# An antibody Fv against a glutaredoxin domain-containing protein

The target is a glutaredoxin domain-containing protein from Bacillales.

Target sequence: MKVQMLTKDGCPKCTQLKMFLEMGLGDKYKEDIEVIHKAEKPEKYDELVALHSLQTAPVLICGDEVLMNTDPMKAEEFLRTRLGK

Starting Fv (chains H: and L:, each numbered sequentially; target residues take no prefix): VH: DVQLQESGPSLVKPSQTLSLTCSVTGDSISSDQWSWIRKFPGNRLEYMGYVHDDTDINYNPSLKSRISITRDTSKNQYYLDLNSVTTEDTATYYCANYMFDYWGQGTLVTVSA VL: DIVLTQSPATLSVTPGNSVSLSCRASQSVGVVLHWYQQKSHESPRLLIKYASVRMSGIPSRFRGRGRGTRFRLSINSVETEDFGMYFCQQDNWDFTTFGGGTKLEIK

Modelled complex:
């Protein structure tokens, strides 16, 4: 999967992004996104936080590029331009 | 199920502070962002702002100088303070969660001398 | 700020007829446009999310469509319980806004 999404519980913006990707975009990118949930994959989550100096969640990551403001239009643009679809 | 209920005075005098409480049951307020919305006479809705925590708060720019939204997680409540009210602040005030799928029943606040 | 303009302001209809309500955004909101119904003395009720996704329990006569700046809510064969206010809401930017509403009333 080319894009990583960092999420956690108790995170309203994480819920918004999840709903937008599922309902708003109809799961168009479901097979392209590896979901890294803090409670399920804590070691990988913490590794990415340290690697990219992350301050918030959710975050989309593609290689060295990071999107920290995951407002719906910005998230769609990030995915479209990096995944070519 | 999540339930929200507004409480506070129904009558406030001009120049005073309007203070309302939203009591939340069925979920912890620390797990969501919590909003205040008001509906004016004539049916116009205005989003007032939200609170999530001490650093994740956002206010309607038209109200920014007069509004404060705070929370108390130990009571599972969040609050609206609107300073220096005028008769134009007369409205039904609603609390709601971030996604607006849970709303309180609304409380009418009249601002009158 | 993104301004949502709803038209018409009032729509009078005989039950059984169909109607279409308009919402226009001052700039693109993608598909992040939601529709609410509010009947007298009730809280707003979410009907449609993301322009076209009907919420559970909402009758199939309610249909939404649109993307970008132009959105419509259709109600096929209006029923007496459908009368009330209808609002659109955008949530694609940092600060959500509501449209001015359309009042659906009996003709």
């Amino acid at each position: 999967m080319k894009v990583q999404m960092l999420t956690k519980d108790g995170c309203p913006k994480c819920t918004q992004l999840k709903m937008f990707l599922e309902m708003g975009l109809g799961d168009k990118y479901k097979e392209d996104i590896e979901v890294i949930h803090k409670a399920e994959k804590p070691e990988k989550y913490d590794e990415l936080v340290a690697l990219h100096s992350l301050q918030t969640a959710p975050v989309l990551i593609c290689g060295d590029e990071v999107l920290m403001n995951t407002d719906p239009m910005k998230a769609e643009e990030f995915l479209r331009t990096r995944l070519g679809k | 199920d999540v339930q929200l209920q507004e409480s506070g005075p129904s009558l406030v005098k001009p120049s005073q502070t309007l203070s309302l409480t939203c009591s939340v049951t069925g979920d912890s307020i620390s797990s969501d962002q919590w909003s205040w919305i008001r509906k004016f006479p004539g049916n116009r809705l205005e989003y007032m702002g939200y609170v999530h925590d001490d650093t994740d708060i956002n206010y309607n720019p038209s109200l920014k100088s007069r509004i404060s939204i705070t929370r108390d997680t130990s009571k599972n409540q969040y609050y609206l303070d609107l300073n220096s009210v005028t008769t134009e602040d007369t409205a039904t005030y609603y609390c709601a969660n971030y996604m607006f799928d849970y709303w309180g029943q609304g409380t009418l606040v009249t601002v009158s001398a | 700020d993104i301004v949502l303009t709803q038209s018409p302001a009032t729509l009078s209809v005989t039950p059984g007829n169909s109607v279409s309500l308009s919402c226009r955004a001052s700039q693109s909101v993608g598909v992040v446009l939601h529709w609410y119904q509010q009947k007298s003395h009730e809280s707003p009720r979410l009907l449609i999310k993301y322009a076209s996704v009907r919420m559970s329990g909402i009758p199939s006569r309610f249909r939404g469509r649109g993307r970008g700046t132009r959105f419509r809510l259709s109600i096929n064969s209006v029923e007496t319980e459908d009368f009330g206010m209808y609002f659109c809401q955008q949530d694609n930017w940092d600060f959500t806004t509501f449209g001015g509403g359309t009042k659906l009333e009996i003709k």

Every structure and outcome here reflects a computer model's view of the interface, not a laboratory measurement.

## CDR-H1 and the light-chain loops

Design 1 makes the mutation H:Ser31Arg in CDR-H1, where the serine has no consistent contact with the target. The predicted effect on binding, judged against the starting Fv, is neutral. The arginine only grazes Pro12, so its length and charge probably find little use. The starting Fv remains the working design, the best so far and the base for further mutations.

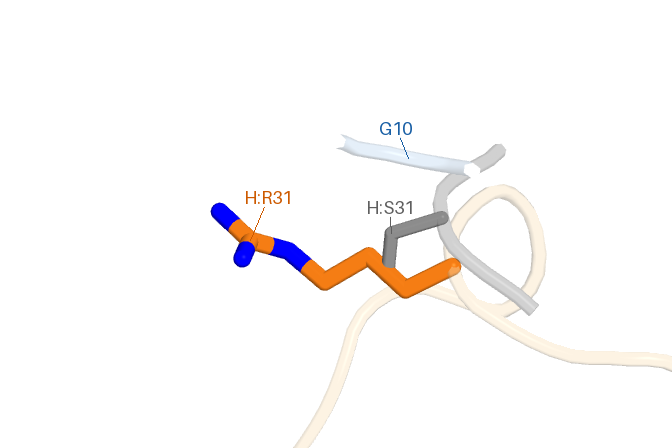
H:Ser31Arg with the target's Gly10, showing the old side chain in gray, the new one in orange and the target in blue. Dashes in these pictures mark polar contacts in a single prediction; the text goes by what most predictions agree on, which may be fewer bonds.

Design 2 combines L:Ser28Asn and L:Val32Ile in CDR-L1 with L:Val53Met in CDR-L2. L:Ser28 brushes Met73, L:Val32 rests against Phe20 and Pro72, and L:Val53 lies on Met23. The combination is predicted to be unfavorable for binding and is dropped. Each new residue keeps its predecessor's partners, so the contacts do not explain the loss.

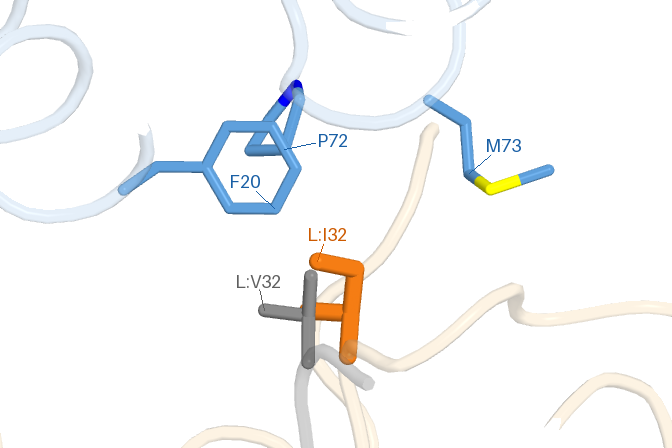
L:Val32Ile with Phe20, Pro72 and Met73.

Design 3 pairs L:Tyr50Ile in CDR-L2 with L:Asn92Trp in CDR-L3. The tyrosine covers a nonpolar helical patch of Met19, Phe20, Met23 and Gly24, while the asparagine touches Met73 and hydrogen-bonds to its backbone. The modelled interface is plausibly much less stable, and neither mutation is kept. The isoleucine reaches only the methionines of the patch. The tryptophan meets Phe20, Pro72, Met73 and Glu76 and makes a backbone-to-backbone hydrogen bond with Met73, but the Fv shifts, loosening heavy-chain packing on Pro12 and Met19. The added bulk may not fit the original pose.

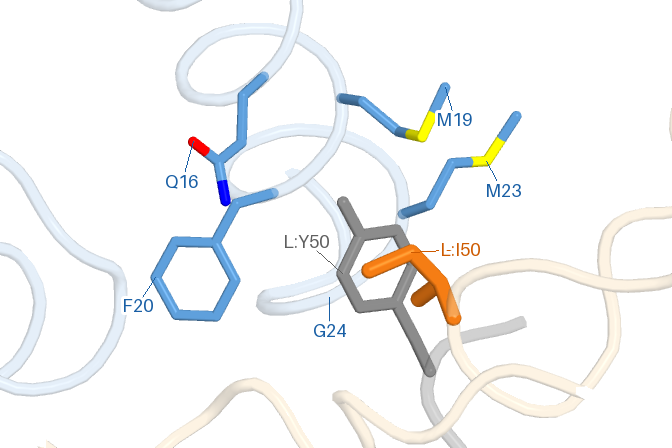
L:Tyr50Ile with Gln16, Met19, Phe20, Met23 and Gly24.

Design 4 makes L:Asp91Glu in CDR-L3, where the aspartate only skims Gln16 and Pro72. The thing to know about this mutation is that it is predicted to strengthen the interaction, making this the working design. The glutamate, one methylene longer, hydrogen-bonds to Gln16. L:Trp93 settles against Lys13, Thr70 and Asp71, and L:Asp94 no longer sits near the like charge of Asp71, although L:Asn92 lets go of Met73. The gain may owe as much to this rearrangement as to the new bond.

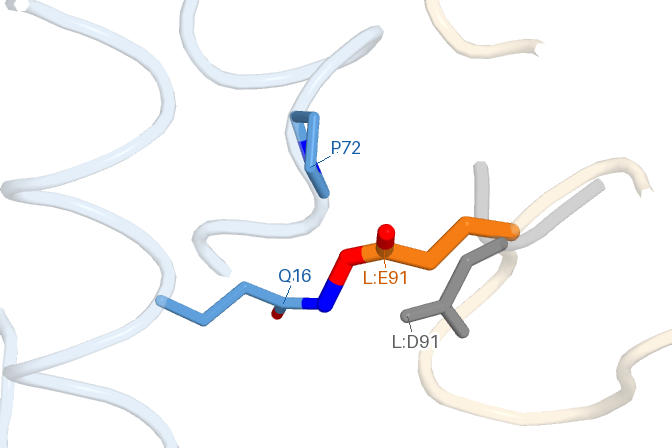
L:Asp91Glu with Gln16 and Pro72.

## Lys13, Gln16 and the patch around Met19

Design 5 brings together H:Asp56Ser in CDR-H2, H:Tyr98Lys in CDR-H3 and L:Val29Pro in CDR-L1. H:Asp56 forms a salt bridge with Lys13, H:Tyr98 both packs against Gln16 and hydrogen-bonds to it, and L:Val29 grazes Met73. The computed effect on binding is a large reduction, so the set is discarded. The serine has no lasting contact, the new lysine hardly reaches Gln16, and the proline still only grazes Met73. A hydrogen bond from H:Tyr50 to Lys13 also disappears. Loosening Lys13 and Gln16 together is a likely cause.

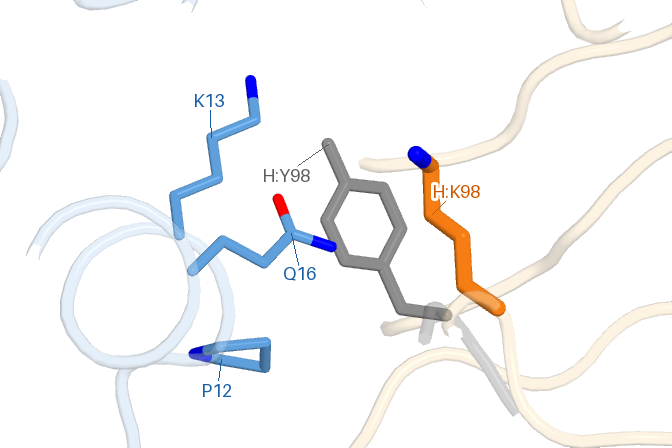
H:Tyr98Lys with Pro12, Lys13 and Gln16.

Design 6 carries only H:Asp56Arg, reversing the charge of that salt-bridge partner of Lys13. The mutation is predicted to be unfavorable for binding and is left behind. The arginine finds no stable partner, and L:Trp93 comes away from Lys13, Thr70 and Asp71, while L:Asn92 returns to Met73. Without the acid, Lys13 may be less well positioned for the tryptophan.

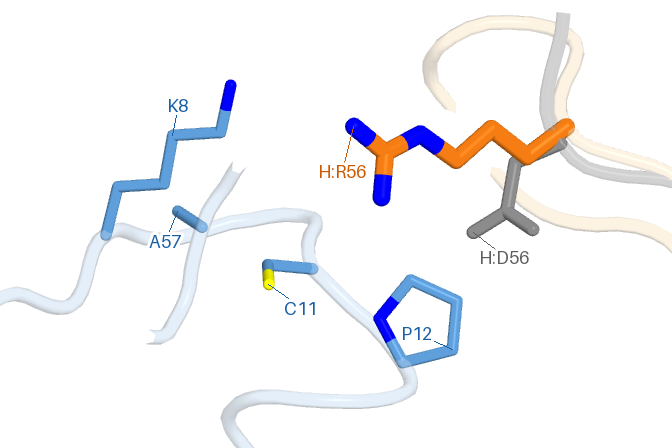
H:Asp56Arg with the target's Lys8, Cys11, Pro12 and Ala57, the old binder overlaid on the new pose.

Design 7 joins L:Ser28Arg, at the fringe beside Met73, to L:Tyr50Phe, which removes the hydroxyl from the ring on the Met19 patch. The modelled interface is plausibly less stable, and the working design stands. The arginine scarcely touches Met73. The phenylalanine keeps Met19, Phe20 and Gly24 but misses Met23, and H:His52 leaves Pro12. Thinner packing could account for the loss, with either mutation responsible.

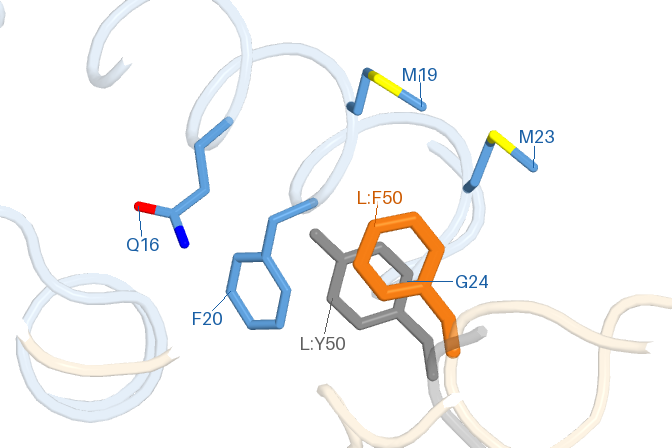
L:Tyr50Phe with Gln16, Met19, Phe20, Met23 and Gly24.

Design 8 alters the same serine near Met73 and the same tyrosine on the patch, with L:Ser28Val and L:Tyr50His. The pair is predicted to weaken the interaction greatly and is not carried forward. The model cannot place this Fv with confidence, so its contacts are unknown. Histidine is smaller and more polar than tyrosine, and may be a poor cover for methionine and phenylalanine side chains.

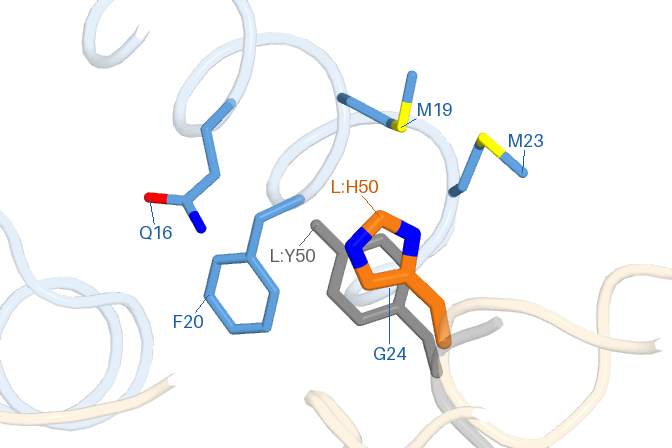
L:Tyr50His with Gln16, Met19, Phe20, Met23 and Gly24, the variant overlaid on the earlier design's pose.

Design 9 combines H:Asp56Tyr, H:Tyr98Trp and L:Tyr50Ala, replacing the residues that hold Lys13, Gln16 and the Met19 patch, respectively. The predicted effect on binding is a large reduction, and all three are dropped. Again no reliable pose emerges. Alanine presumably leaves the patch bare, but the lost acid and the larger ring near Gln16 could also contribute.

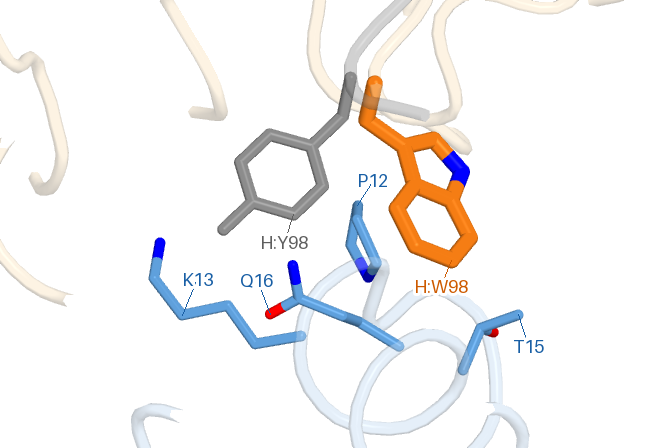
H:Tyr98Trp with Pro12, Lys13, Thr15 and Gln16, the variant overlaid on the earlier design's pose.

Design 10 makes H:Ser31Thr, L:Tyr50Phe and L:Glu91Leu. In the working design the serine brushes Pro12, the tyrosine covers the patch, and the glutamate hydrogen-bonds to Gln16. The set is predicted to be neutral for binding and is not adopted. The threonine skims Gly10, Cys11 and Pro12, the phenylalanine now spans the whole patch, and the leucine bonds to Gln16 through its own backbone. Among other adjustments, the framework residue L:Arg67 forms a salt bridge with Glu76. Neither the tyrosine hydroxyl nor the glutamate carboxylate appears indispensable, though gains may be masking losses.

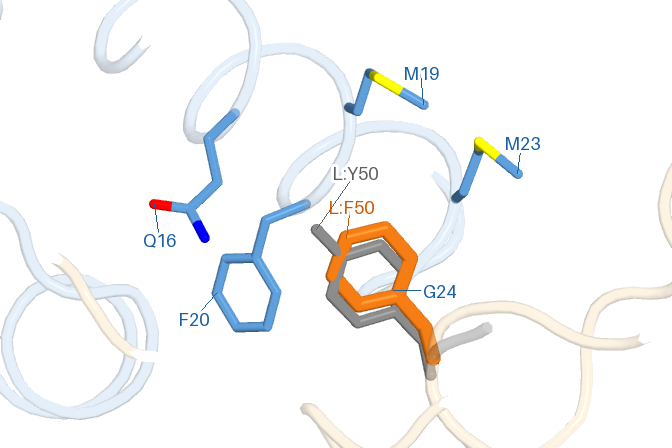
L:Tyr50Phe with Gln16, Met19, Phe20, Met23 and Gly24.

## The helix from Pro12 to Gln16 and the rim near Met73

Design 11 combines H:Gln33Arg in CDR-H1 with H:Tyr98Gln and L:Glu91Tyr. H:Gln33 lies on Pro12 and hydrogen-bonds to Lys13, while H:Tyr98 and L:Glu91 both bond to Gln16. The modelled interface is plausibly more stable, and this becomes the working design. The arginine packs along Pro12 and Lys13 despite the like charge, the new glutamine bonds to Gln16 and packs on both it and Pro12, and L:Tyr91 only brushes Gln16. L:Lys49 reaches Met23 and L:Arg67 pairs with Glu76, while H:Tyr50 and H:Asp56 lose their bonds to Lys13. Broader packing may outweigh those losses, but no single mutation can take the credit.

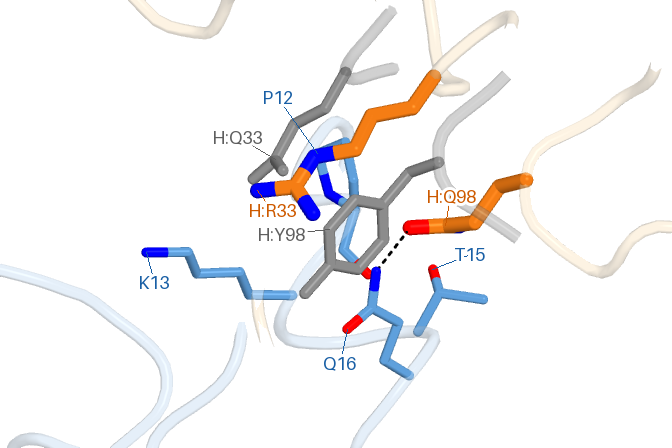
H:Tyr98Gln and H:Gln33Arg with Pro12, Lys13, Thr15 and Gln16.

Design 12 makes H:Arg33Glu and L:Tyr91Asp, replacing the arginine on Pro12 and Lys13 and the tyrosine at the edge of Gln16. The pair is expected to weaken the interaction and is set aside. The glutamate looks well matched, packing on Pro12, pairing with Lys13 and bonding to Gln16, while the aspartate just reaches Pro72. However, H:Gln98 loses its own bond to Gln16, and the L:Lys49 and L:Arg67 contacts go too. A local charge match apparently does not make up for losses elsewhere.

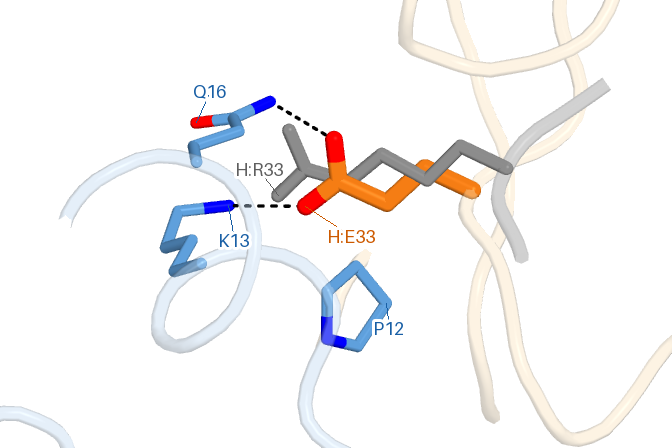
H:Arg33Glu with Pro12, Lys13 and Gln16.

Design 13 makes L:Gly30Ile in CDR-L1, where the glycine has only a glancing contact with Met73. The predicted effect on binding is neutral, so the working design is unchanged. The isoleucine packs against Met73 and Glu76. Extra packing on this rim may be worth little, or may be offset by giving up glycine's backbone freedom.

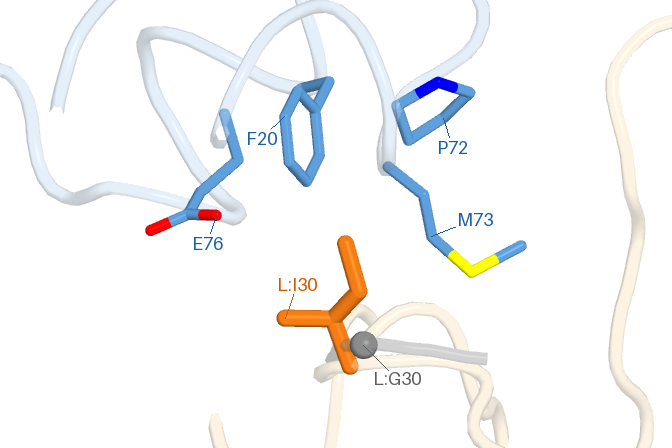
L:Gly30Ile with Phe20, Pro72, Met73 and Glu76.

Design 14 pairs H:Arg33Glu with H:Gln98Leu. Both old residues lie on Pro12, with the arginine also against Lys13 and the glutamine bonded to Gln16. The pair is predicted to be unfavorable for binding and is not kept. The glutamate touches Pro12 and bonds to Gln16, the leucine hardly meets Gln16, and L:Asp94 loses the salt bridge it has with Lys13 in the working design. H:Arg33Glu is shared with design 12, which makes it a suspect.

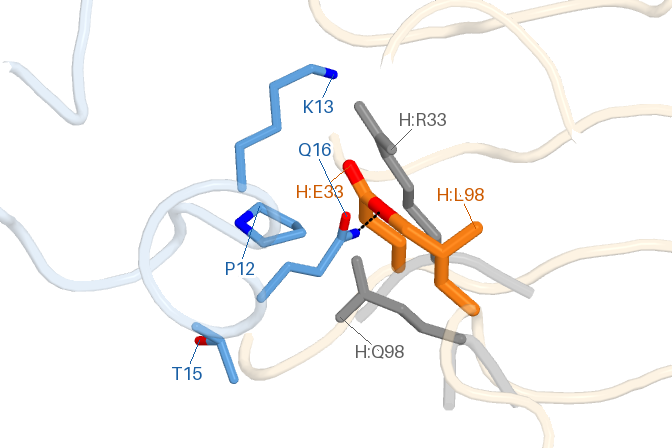
H:Arg33Glu and H:Gln98Leu with Pro12, Lys13, Thr15 and Gln16.

Design 15 combines H:Ser31Ile, H:Arg33Phe and L:Gly30Arg. The serine and glycine graze Pro12 and Met73, respectively, and H:Arg33 lies along Pro12 and Lys13. The modelled interface is plausibly far less stable, and the set is dropped. The isoleucine stays marginal and the phenylalanine keeps the arginine's packing partners. L:Arg30 pairs with Glu76 but comes close to the target's Arg80. H:Asp56 regains Lys13, while the salt bridges of L:Arg67 and L:Asp94 are lost. The new arginine may simply displace L:Arg67 from Glu76 while adding repulsion.

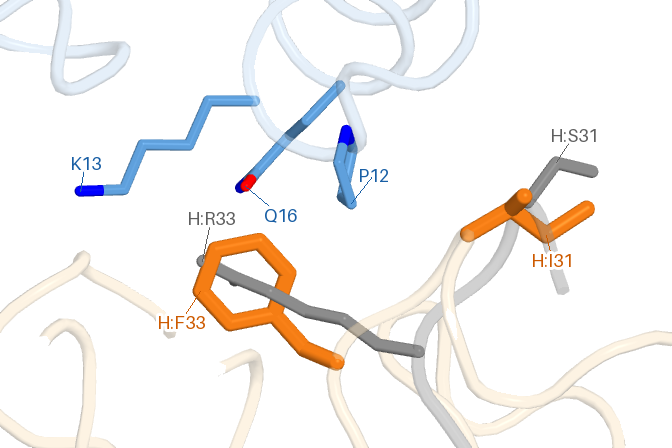
H:Arg33Phe and H:Ser31Ile with Pro12, Lys13 and Gln16.

Design 16 pairs H:Gln98Leu with L:Tyr91Asp. The glutamine packs on Pro12 and Gln16 and bonds to the latter, which the tyrosine only brushes. The pair is predicted to strengthen the interaction and passes into the working design. The leucine lies across Pro12, Thr15 and Gln16, and the aspartate stays marginal. L:Trp93 gains Phe20, and H:Arg33, now bonded to Gln16, is clear of the charge of Lys13. Leucine probably suits the nonpolar parts of this helical turn when a neighbor supplies the hydrogen bond. Each mutation fared worse alongside H:Arg33Glu, which further implicates that glutamate.

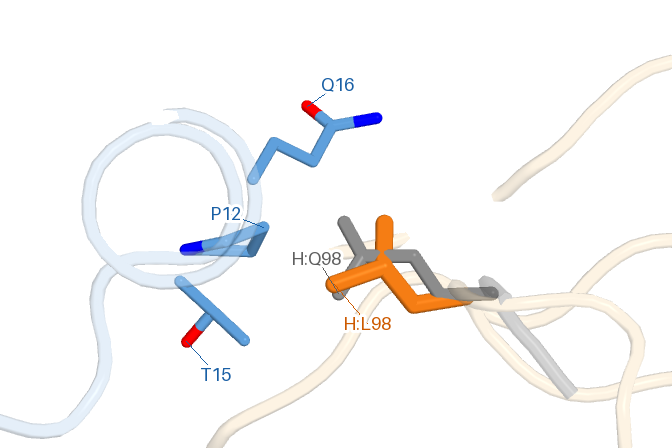
H:Gln98Leu with Pro12, Thr15 and Gln16.

Design 17 makes H:Met99Leu in CDR-H3 and L:Asp94Gly in CDR-L3. The methionine rests on Met19, and the aspartate forms a salt bridge with Lys13. The computed effect on binding is a reduction, and neither is kept. The shorter leucine hardly reaches Met19, and the glycine only skims Asp71. H:Leu98 slips off Thr15 and Gln16, L:Trp93 leaves Lys13, and H:Arg33 again nears that lysine's charge. Both old residues may help to seat their neighbors.

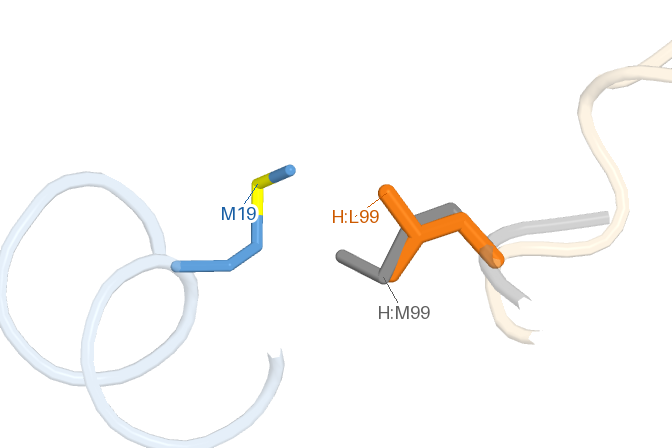
H:Met99Leu with Met19.

Design 18 combines H:Ser31Gln, H:Arg33Val and L:Asn92Met. The serine skims Gly10, Cys11 and Pro12, the arginine packs on Pro12 and bonds to Gln16, and the asparagine brushes Asp71 and Pro72. The set is predicted to be strongly unfavorable for binding and is discarded. The glutamine and valine make only faint contact. The methionine packs against Phe20, Pro72 and Met73, bonding backbone to backbone with Met73, and the pose shifts. H:His52 leaves Pro12, H:Leu98 leaves Thr15, and L:Val32 leaves Pro72. The echo of design 3 suggests that bulk at L:92 moves the Fv off its seat, though losing the arginine may matter as well.

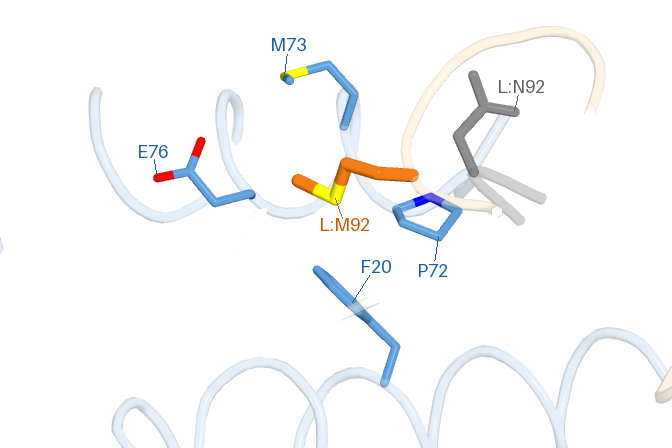
L:Asn92Met with Phe20, Pro72, Met73 and Glu76, the old binder overlaid on the new pose.

## The whole interface

Design 16 is the best overall, with a confidently modelled interface and much better predicted binding than the starting Fv. Because L:91 returns to aspartate, its only net mutations are H:Gln33Arg and H:Tyr98Leu.

Final Fv: VH: DVQLQESGPSLVKPSQTLSLTCSVTGDSISSDRWSWIRKFPGNRLEYMGYVHDDTDINYNPSLKSRISITRDTSKNQYYLDLNSVTTEDTATYYCANLMFDYWGQGTLVTVSA VL: DIVLTQSPATLSVTPGNSVSLSCRASQSVGVVLHWYQQKSHESPRLLIKYASVRMSGIPSRFRGRGRGTRFRLSINSVETEDFGMYFCQQDNWDFTTFGGGTKLEIK

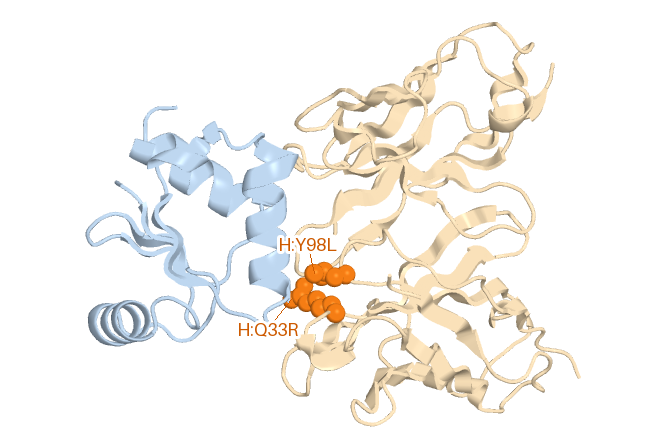
The final complex, with the target in pale blue, the binder in pale orange and side chains that differ from the start as orange spheres.

On the helix from Pro12 to Gln16, the predictions favor H:Arg33, long enough to pack on Pro12 and bond to Gln16, beside the nonpolar H:Leu98, with H:His52 also on Pro12. Over the Met19 patch they favor a large aromatic ring at L:50, where tyrosine also bonds to the Phe20 backbone, surrounded by the nonpolar H:Met99, L:Val31, L:Val32 and L:Val53. The broad ring of L:Trp93 links Lys13, Gln16, Leu17 and Phe20 to the stretch from Thr70 to Pro72.

Complementary charges complete the modelled site, with L:Asp94 at Lys13 and L:Arg67 at Glu76. H:Asp56 is best kept, even though its salt bridge is absent from the final model. L:91 accepts varied side chains depending on its neighbors, and changes at H:31, L:28 and L:30 show no benefit.

The predictions disfavor arginine at H:56 and, on the evidence of combined mutations, glutamate, phenylalanine or valine at H:33, a smaller or non-aromatic residue at L:50, and bulk at L:92. New contacts near Met73 do not appear worth loosening the hold on the helix from Pro12 to Gly24.